Nanobody design against a protein from bacterial element RGI00343

The target is a small protein sequence, possibly a single domain, encoded by extrachromosomal DNA RGI00343 from an uncultured bacterium. Its binding site combines strand surface with loops that mix acidic and hydrophobic side chains.

Target sequence: MQAMLQGKFMEQKSRTSKKTGEVIPLACIYSGGEVVEVVNADLSELEFGTEVSIPVLISSGNYGLYVRAVVDEE

Starting nanobody: EVQLVESGGGLVQAGGSLGLSCSASGLLLRFLNTGWYRQAPGKQREFVARILAVGATSYADTVKGRFTISRDNAKNTVYLQMNSLKPEDTAVYYCSSKKKGEPPYWGQGTLVTVSS

This is the structural model for those sequences.
């Protein structure tokens, strides 16, 4: 499901994929009283507390909802 | 050759609207962070709005709710729709685009004049 996430940028994080070794950016967005981790989002140019609106894909997984940045296909 | 070209500036009455465009050649804006900045006479250049490669948008407090940034990847163009214009919005508006860790490219600017 595609949606727009609105909130405040809190923190840029990353993790390394065990499968590929790739460094995956994670942006932490405070929205609606919760911190949402947006996978594949690099918002490190923004300052802490910046109000943002970002398009996301929401899918279900084994441990709840996954939130990812929308990636354009060529 | 990399080039950013702003257009759409002009004279508009307070309360009016104006749309700016930033067209790029030599680089693909869908992969870059692109923003609008403005400079009024005698003042420092200030941030107006930004759209990141991932589509995240943010605005300066002074323009929130009045200005909208967007990107058309097929036209390789970033837009700034400016509504409810005030005399304080009078400035030269610059488009700037950059890849993380690299210096930004700048356009030449387009003048927006808002009369009361």
């Amino acid at each position: 499901m595609q949606a727009m996430l609105q909130g405040k940028f809190m923190e840029q994080k990353s993790r390394t994929s065990k499968k590929t070794g790739e460094v995956i950016p994670l942006a932490c967005i405070y929205s609606g009283g919760e911190v949402v981790e947006v996978v594949n989002a690099d918002l490190s140019e923004l300052e802490f507390g910046t109000e943002v609106s970002i398009p996301v894909l929401i899918s279900s997984g084994n441990y709840g909802l996954y939130v990812r940045a929308v990636v354009d296909e060529e | 050759e990399v080039q950013l070209v702003e257009s759409g500036g002009g004279l508009v009455q307070a309360g009016g609207s104006l749309g700016l465009s930033c067209s790029a050649s030599g680089l693909l804006l869908r992969f870059l962070n692109t923003g609008w900045y403005r400079q009024a006479p005698g003042k420092q250049r200030e941030f107006v709005a930004r759209i990141l490669a991932v589509g995240a948008t943010s605005y300066a407090d002074t323009v929130k709710g009045r200005f909208t940034i967007s990107r058309d990847n097929a036209k390789n163009t970033v837009y700034l729709q400016m509504n409810s214009l005030k005399p304080e919005d009078t400035a030269v508006y610059y488009c700037s685009s950059k890849k993380k860790g690299e210096p930004p490219y700048w356009g030449q600017g387009t003048l927006v004049t808002v009369s009361s």

All structures and outcomes here are computed predictions, not laboratory measurements. Numbering runs sequentially along each chain rather than following an antibody scheme. Every swap is in the binder, and each variant is compared with the current lead, initially the starting nanobody.

1. Problem: What does Phe31Arg/Leu52Thr do in the binding loops CDR1 and CDR2?

Solution: It underperforms in silico. Arg31 only grazes target Glu74, against which Phe31 packs. Thr52 keeps target Leu43 but loses Leu46. Binder Val54 gains target Ala41, while binder Arg50 loses its salt bridge to target Glu45. Reduced packing may contribute, but neither swap is isolated.

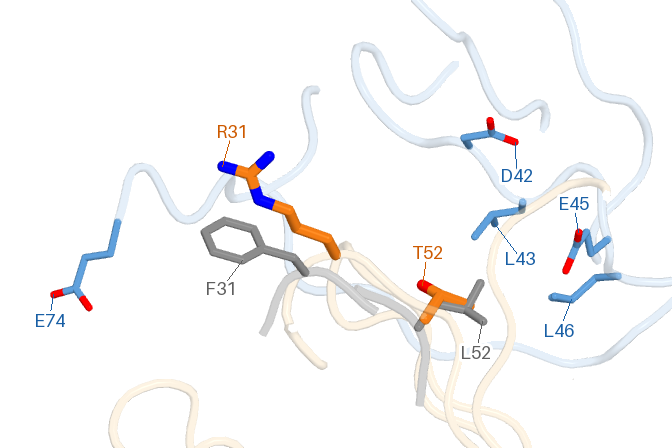
Phe31Arg/Leu52Thr near target Leu43, Leu46 and Glu74, with old side chains gray, new ones orange and target residues blue. Each close-up shows one of several predicted models, with close polar atoms joined by dashes; the text goes by what most predictions agree on, which may be fewer bonds.

2. Problem: How does Val54Asp/Thr57Lys in CDR2 fare?

Solution: The variant underperforms badly in silico, with no reliable binding pose. In the current lead, Val54 rests on target Ala69, and Thr57 makes a backbone-to-backbone hydrogen bond with target Ser53. Placing a charge against alanine may be costly, though Lys57 could also be responsible.

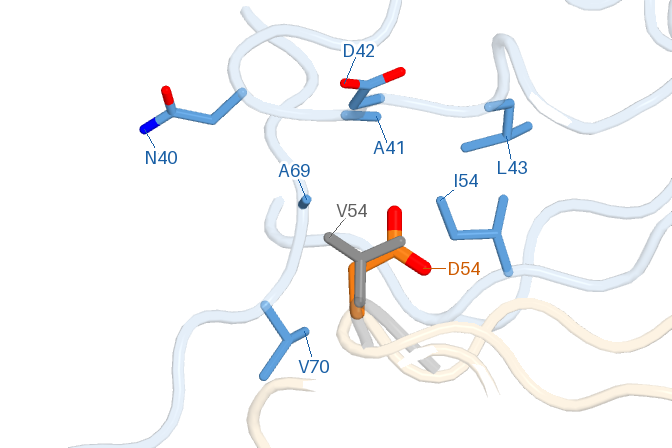
Val54Asp laid onto the earlier pose, near target Leu43, Ile54 and Ala69.

3. Problem: What follows from Leu52Ile in CDR2?

Solution: In silico, it underperforms by a wide margin. Leu52 nestles against target Leu43 and Leu46, whereas the Ile52 variant cannot be placed confidently. Isoleucine is equally hydrophobic but branches nearer the backbone, as threonine does, suggesting that shape matters here.

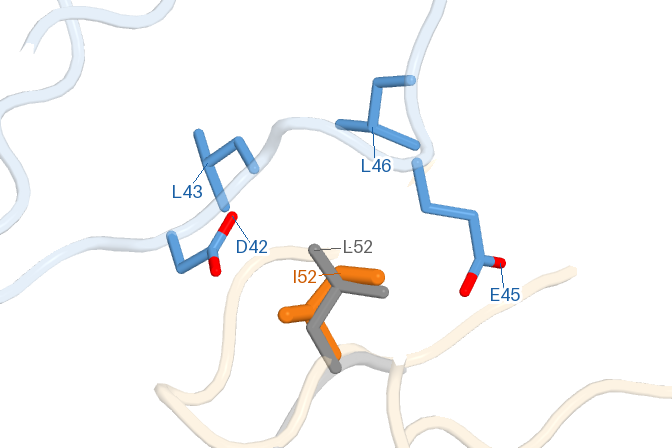
Leu52Ile beside target Leu43 and Leu46.

4. Problem: What is the effect of Ala53Ser in CDR2?

Solution: It ties with the current lead in silico and is not kept. Neither side chain touches the target consistently, so the added hydroxyl has no evident partner.

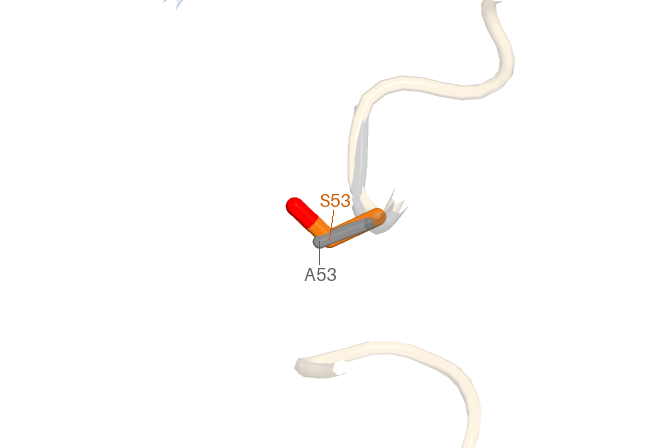
Ala53Ser, with no target residue close enough to draw.

5. Problem: How does Leu29Phe/Ser58Asn, spanning CDR1 and CDR2, compare?

Solution: Performance in silico is about level, so the current lead stays. Position 29 makes no lasting contact either way. Ser58 brushes target Leu46, Thr50, Glu51 and Val52, while the larger Asn58 settles against Thr50, without a net gain for the pair.

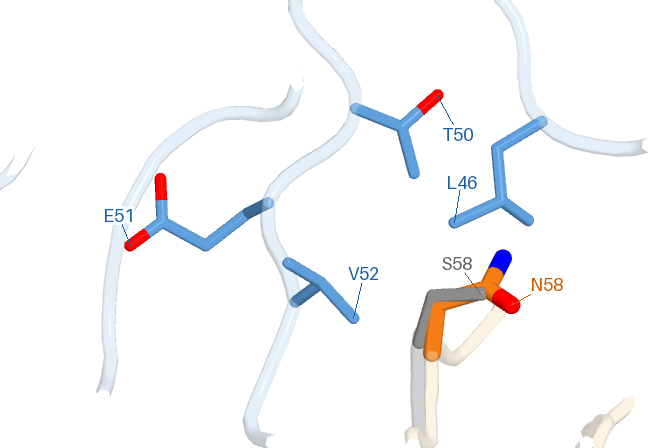
Ser58Asn near target Leu46, Thr50, Glu51 and Val52.

6. Problem: What happens with Phe31Tyr/Lys100Arg in CDR1 and CDR3?

Solution: This pair underperforms in silico, and its pose is uncertain. In the current lead, Phe31 lies against target Glu74, while Lys100 forms a salt bridge with target Asp42 and a hydrogen bond with Ser44. Both swaps are conservative, and either could be the cause.

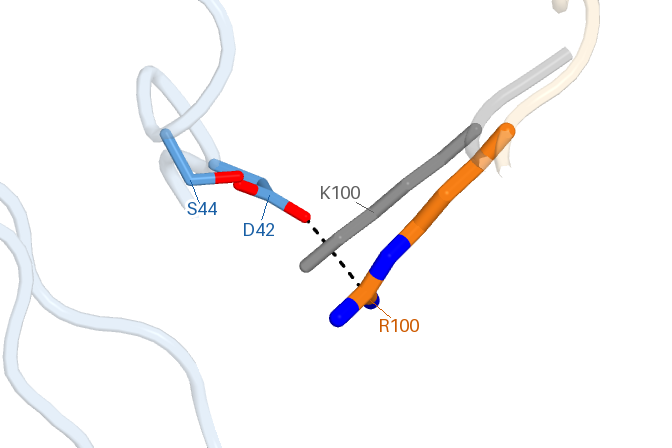
Lys100Arg beside target Asp42 and Ser44.

7. Problem: Where does Leu52Phe/Lys98Arg, in CDR2 and CDR3, leave the design?

Solution: It outperforms in silico and becomes the current lead. Phe52 keeps target Leu43 and Leu46 and also covers Glu45. Arg98 forms a salt bridge with that glutamate, which Lys98 hardly reaches. Binder Arg50 gives up its own bridge to Glu45 and its packing on Leu46. A broader nonpolar face and a far-reaching positive charge plausibly suit this loop, but their contributions cannot be separated.

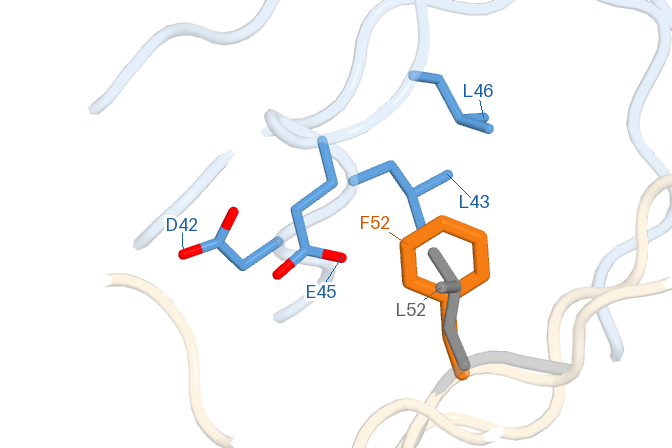
Leu52Phe beside target Leu43, Glu45 and Leu46.

8. Problem: What does Phe52Tyr do in CDR2?

Solution: The swap underperforms severely in silico. Phe52 sits against target Leu43, Glu45 and Leu46, but with tyrosine no dependable pose emerges. The only addition is a hydroxyl, which probably does not fit the ring's existing position.

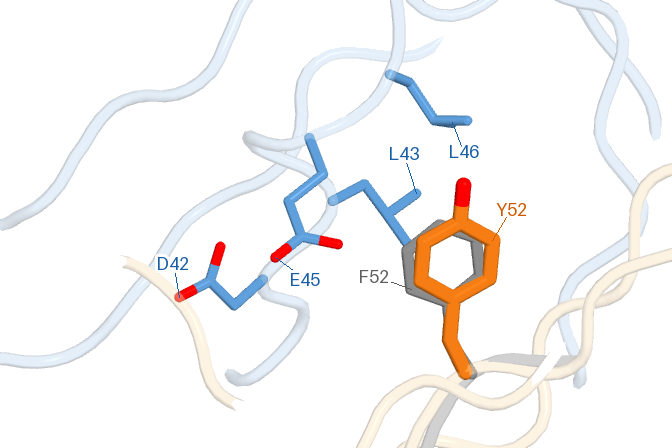
Phe52Tyr beside target Leu43, Glu45 and Leu46.

9. Problem: How does Ala53Ser/Thr57Tyr in CDR2 perform?

Solution: The pair outperforms the current lead in silico, and both swaps are carried forward. Tyr57 preserves the backbone hydrogen bond with target Ser53 and adds packing against target Met4 and Ser53. Binder Ser53 still makes no steady contact and was neutral alone in variant 4, so the large tyrosine ring is the likelier source of the gain.

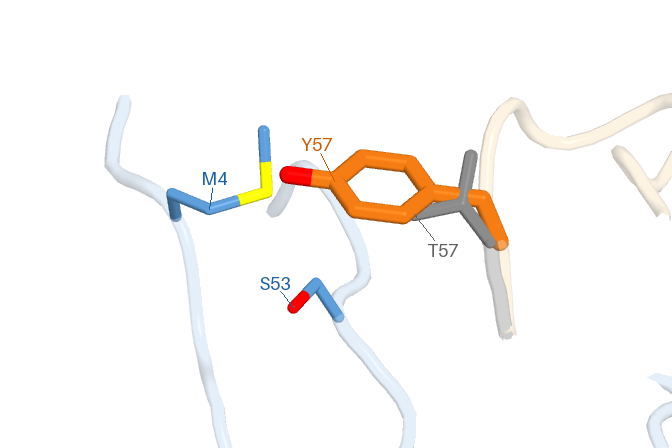
Thr57Tyr beside target Met4 and Ser53.

10. Problem: What comes of Phe52Tyr/Ala56Glu in CDR2?

Solution: In silico, the variant underperforms heavily and yields no trustworthy pose. In the current lead, Ala56 tucks against target Leu43 and Ile54, a nonpolar setting that seems ill suited to glutamate. However, Phe52Tyr alone produces a similar drop, so the effect of Glu56 is unknown.

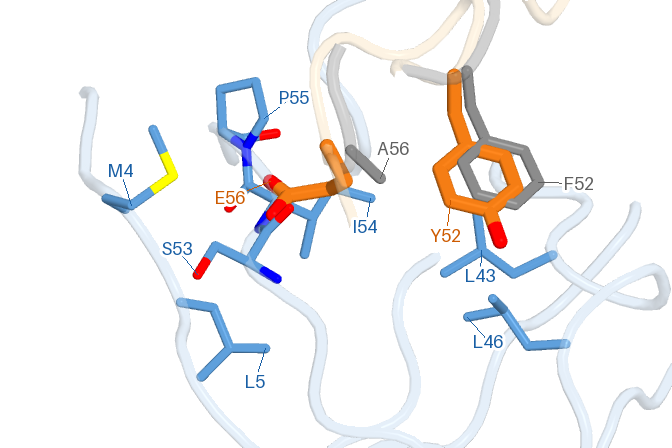
Phe52Tyr/Ala56Glu laid onto the earlier pose, near target Leu43, Leu46 and Ile54.

11. Problem: What does Ser58Asn in CDR2 do alone?

Solution: It outperforms in silico and joins the current lead. Asparagine replaces serine's glancing contacts with packing on target Thr50, presumably through its longer reach. The same contact brings no gain in variant 5, which has an earlier background and includes Leu29Phe. The contacts do not explain the difference.

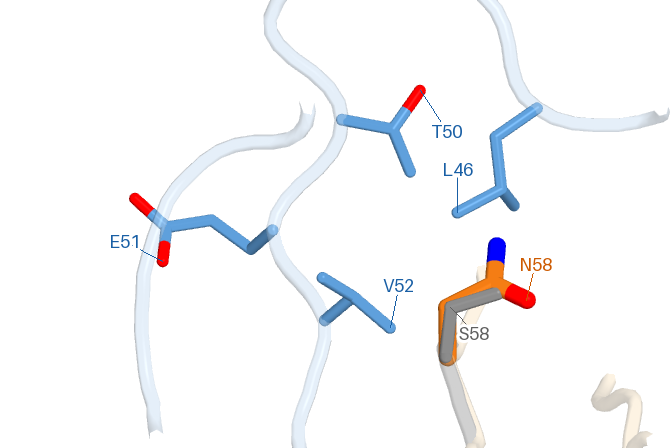
Ser58Asn near target Thr50, Glu51 and Val52.

12. Problem: How does Leu29Phe/Leu32Tyr in CDR1 fare?

Solution: It roughly matches the current lead in silico and is set aside. Neither position engages the target steadily, before or after. Binder Phe31 loses its packing on target Glu74, and binder Lys100 its packing on target Asp42, at no clear cost.

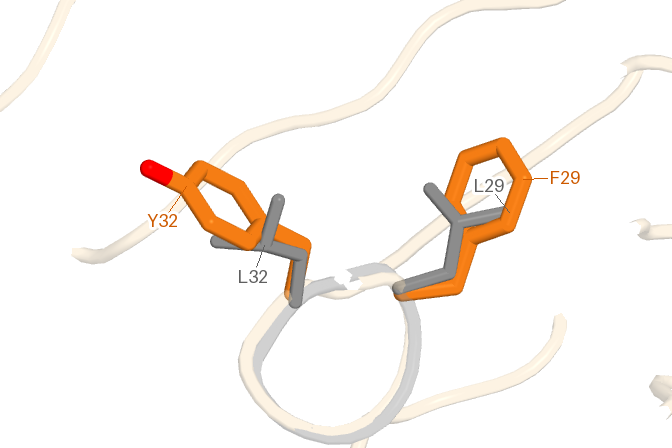
Leu29Phe/Leu32Tyr, with no target residue close enough to draw.

13. Problem: What results from Gly55Phe/Tyr57Asn in CDR2?

Solution: The variant underperforms sharply in silico, with no convincing pose. In the current lead, Gly55 skims target Ser53 and Pro55, and Tyr57 packs against target Met4 and Ser53. Phenylalanine may crowd the turn, and asparagine removes the ring at 57. Either could matter.

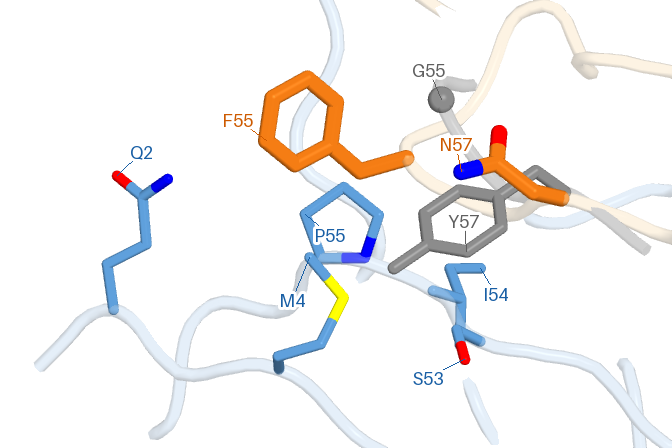
Gly55Phe/Tyr57Asn laid onto the earlier pose, near target Met4, Ser53 and Pro55.

14. Problem: What does Leu29Phe in CDR1 do by itself?

Solution: Little changes in silico, and the current lead stands. Neither leucine nor phenylalanine holds a contact with the target, so the ring apparently has nothing to add.

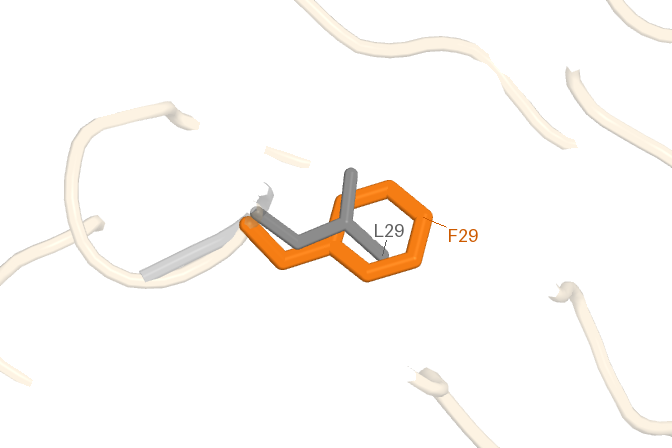
Leu29Phe, with no target residue close enough to draw.

15. Problem: What does Leu32Tyr in CDR1 do by itself?

Solution: The outcome in silico is essentially a draw, and the swap is dropped. Like leucine, Tyr32 finds no steady partner on the target. Binder Lys100 again loses its packing on target Asp42 without an evident penalty.

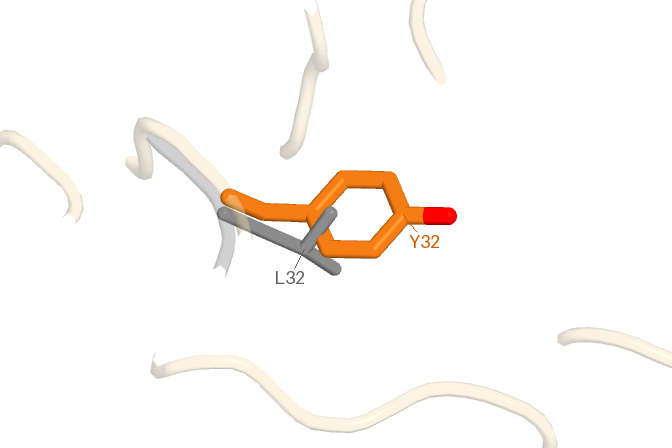
Leu32Tyr, with no target residue close enough to draw.

16. Problem: How does Phe52Tyr/Lys100Tyr, in CDR2 and CDR3, compare?

Solution: It underperforms greatly in silico, and the pose shifts. Tyr52 trades target Glu45 for Ser44 and hydrogen-bonds to the backbone of target Ser44 and Leu46. Tyr100 packs on target Gln12, Ser14, Val23, Pro25 and Asp42, but lacks lysine's salt bridge and its hydrogen bond to Ser44. Binder Asn33 moves from target Glu45 to Asp42, and binder Phe31 from target Glu74 to Val71. These new contacts apparently fail to compensate for the lost arrangement.

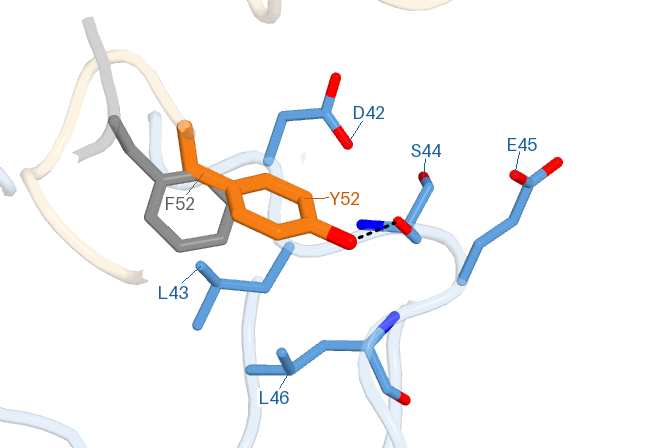
Phe52Tyr near target Leu43, Ser44, Glu45 and Leu46.

The best design overall is variant 11, carrying Leu52Phe/Ala53Ser/Thr57Tyr/Ser58Asn/Lys98Arg. It far outperforms the starting nanobody in silico, and its interface is predicted with confidence.

Final nanobody: EVQLVESGGGLVQAGGSLGLSCSASGLLLRFLNTGWYRQAPGKQREFVARIFSVGAYNYADTVKGRFTISRDNAKNTVYLQMNSLKPEDTAVYYCSSRKKGEPPYWGQGTLVTVSS

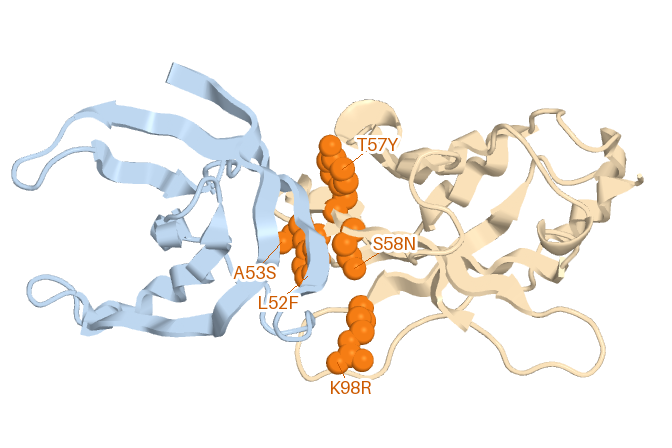
The final complex, with the target pale blue, the binder pale orange and side chains that differ from the start as orange spheres.

The predictions favor a binder whose CDR2 covers the target's nonpolar surface. Phe52 meets target Leu43, Glu45 and Leu46, while compact Val54 meets target Ala69 and Ala56 meets target Leu43 and Ile54. Along the target's strands, they favor an aromatic Tyr57 against Met4, with its backbone bonded to Ser53, and Asn58 against Thr50.

The target's acidic loop appears to want positive and polar partners: binder Arg98 and Asn33 for Glu45, and binder Lys100 for Asp42 and Ser44. Binder Phe31 adds packing on target Glu74, while the swaps tried at binder positions 29, 32 and 53 make little difference alone.

The clearest predicted liabilities are isoleucine and tyrosine at binder position 52. Charges at 54, 56 or 57, bulk at 55, threonine at 52, asparagine at 57 and replacements for Phe31 or Lys100 also warrant caution, although they appear only in paired swaps.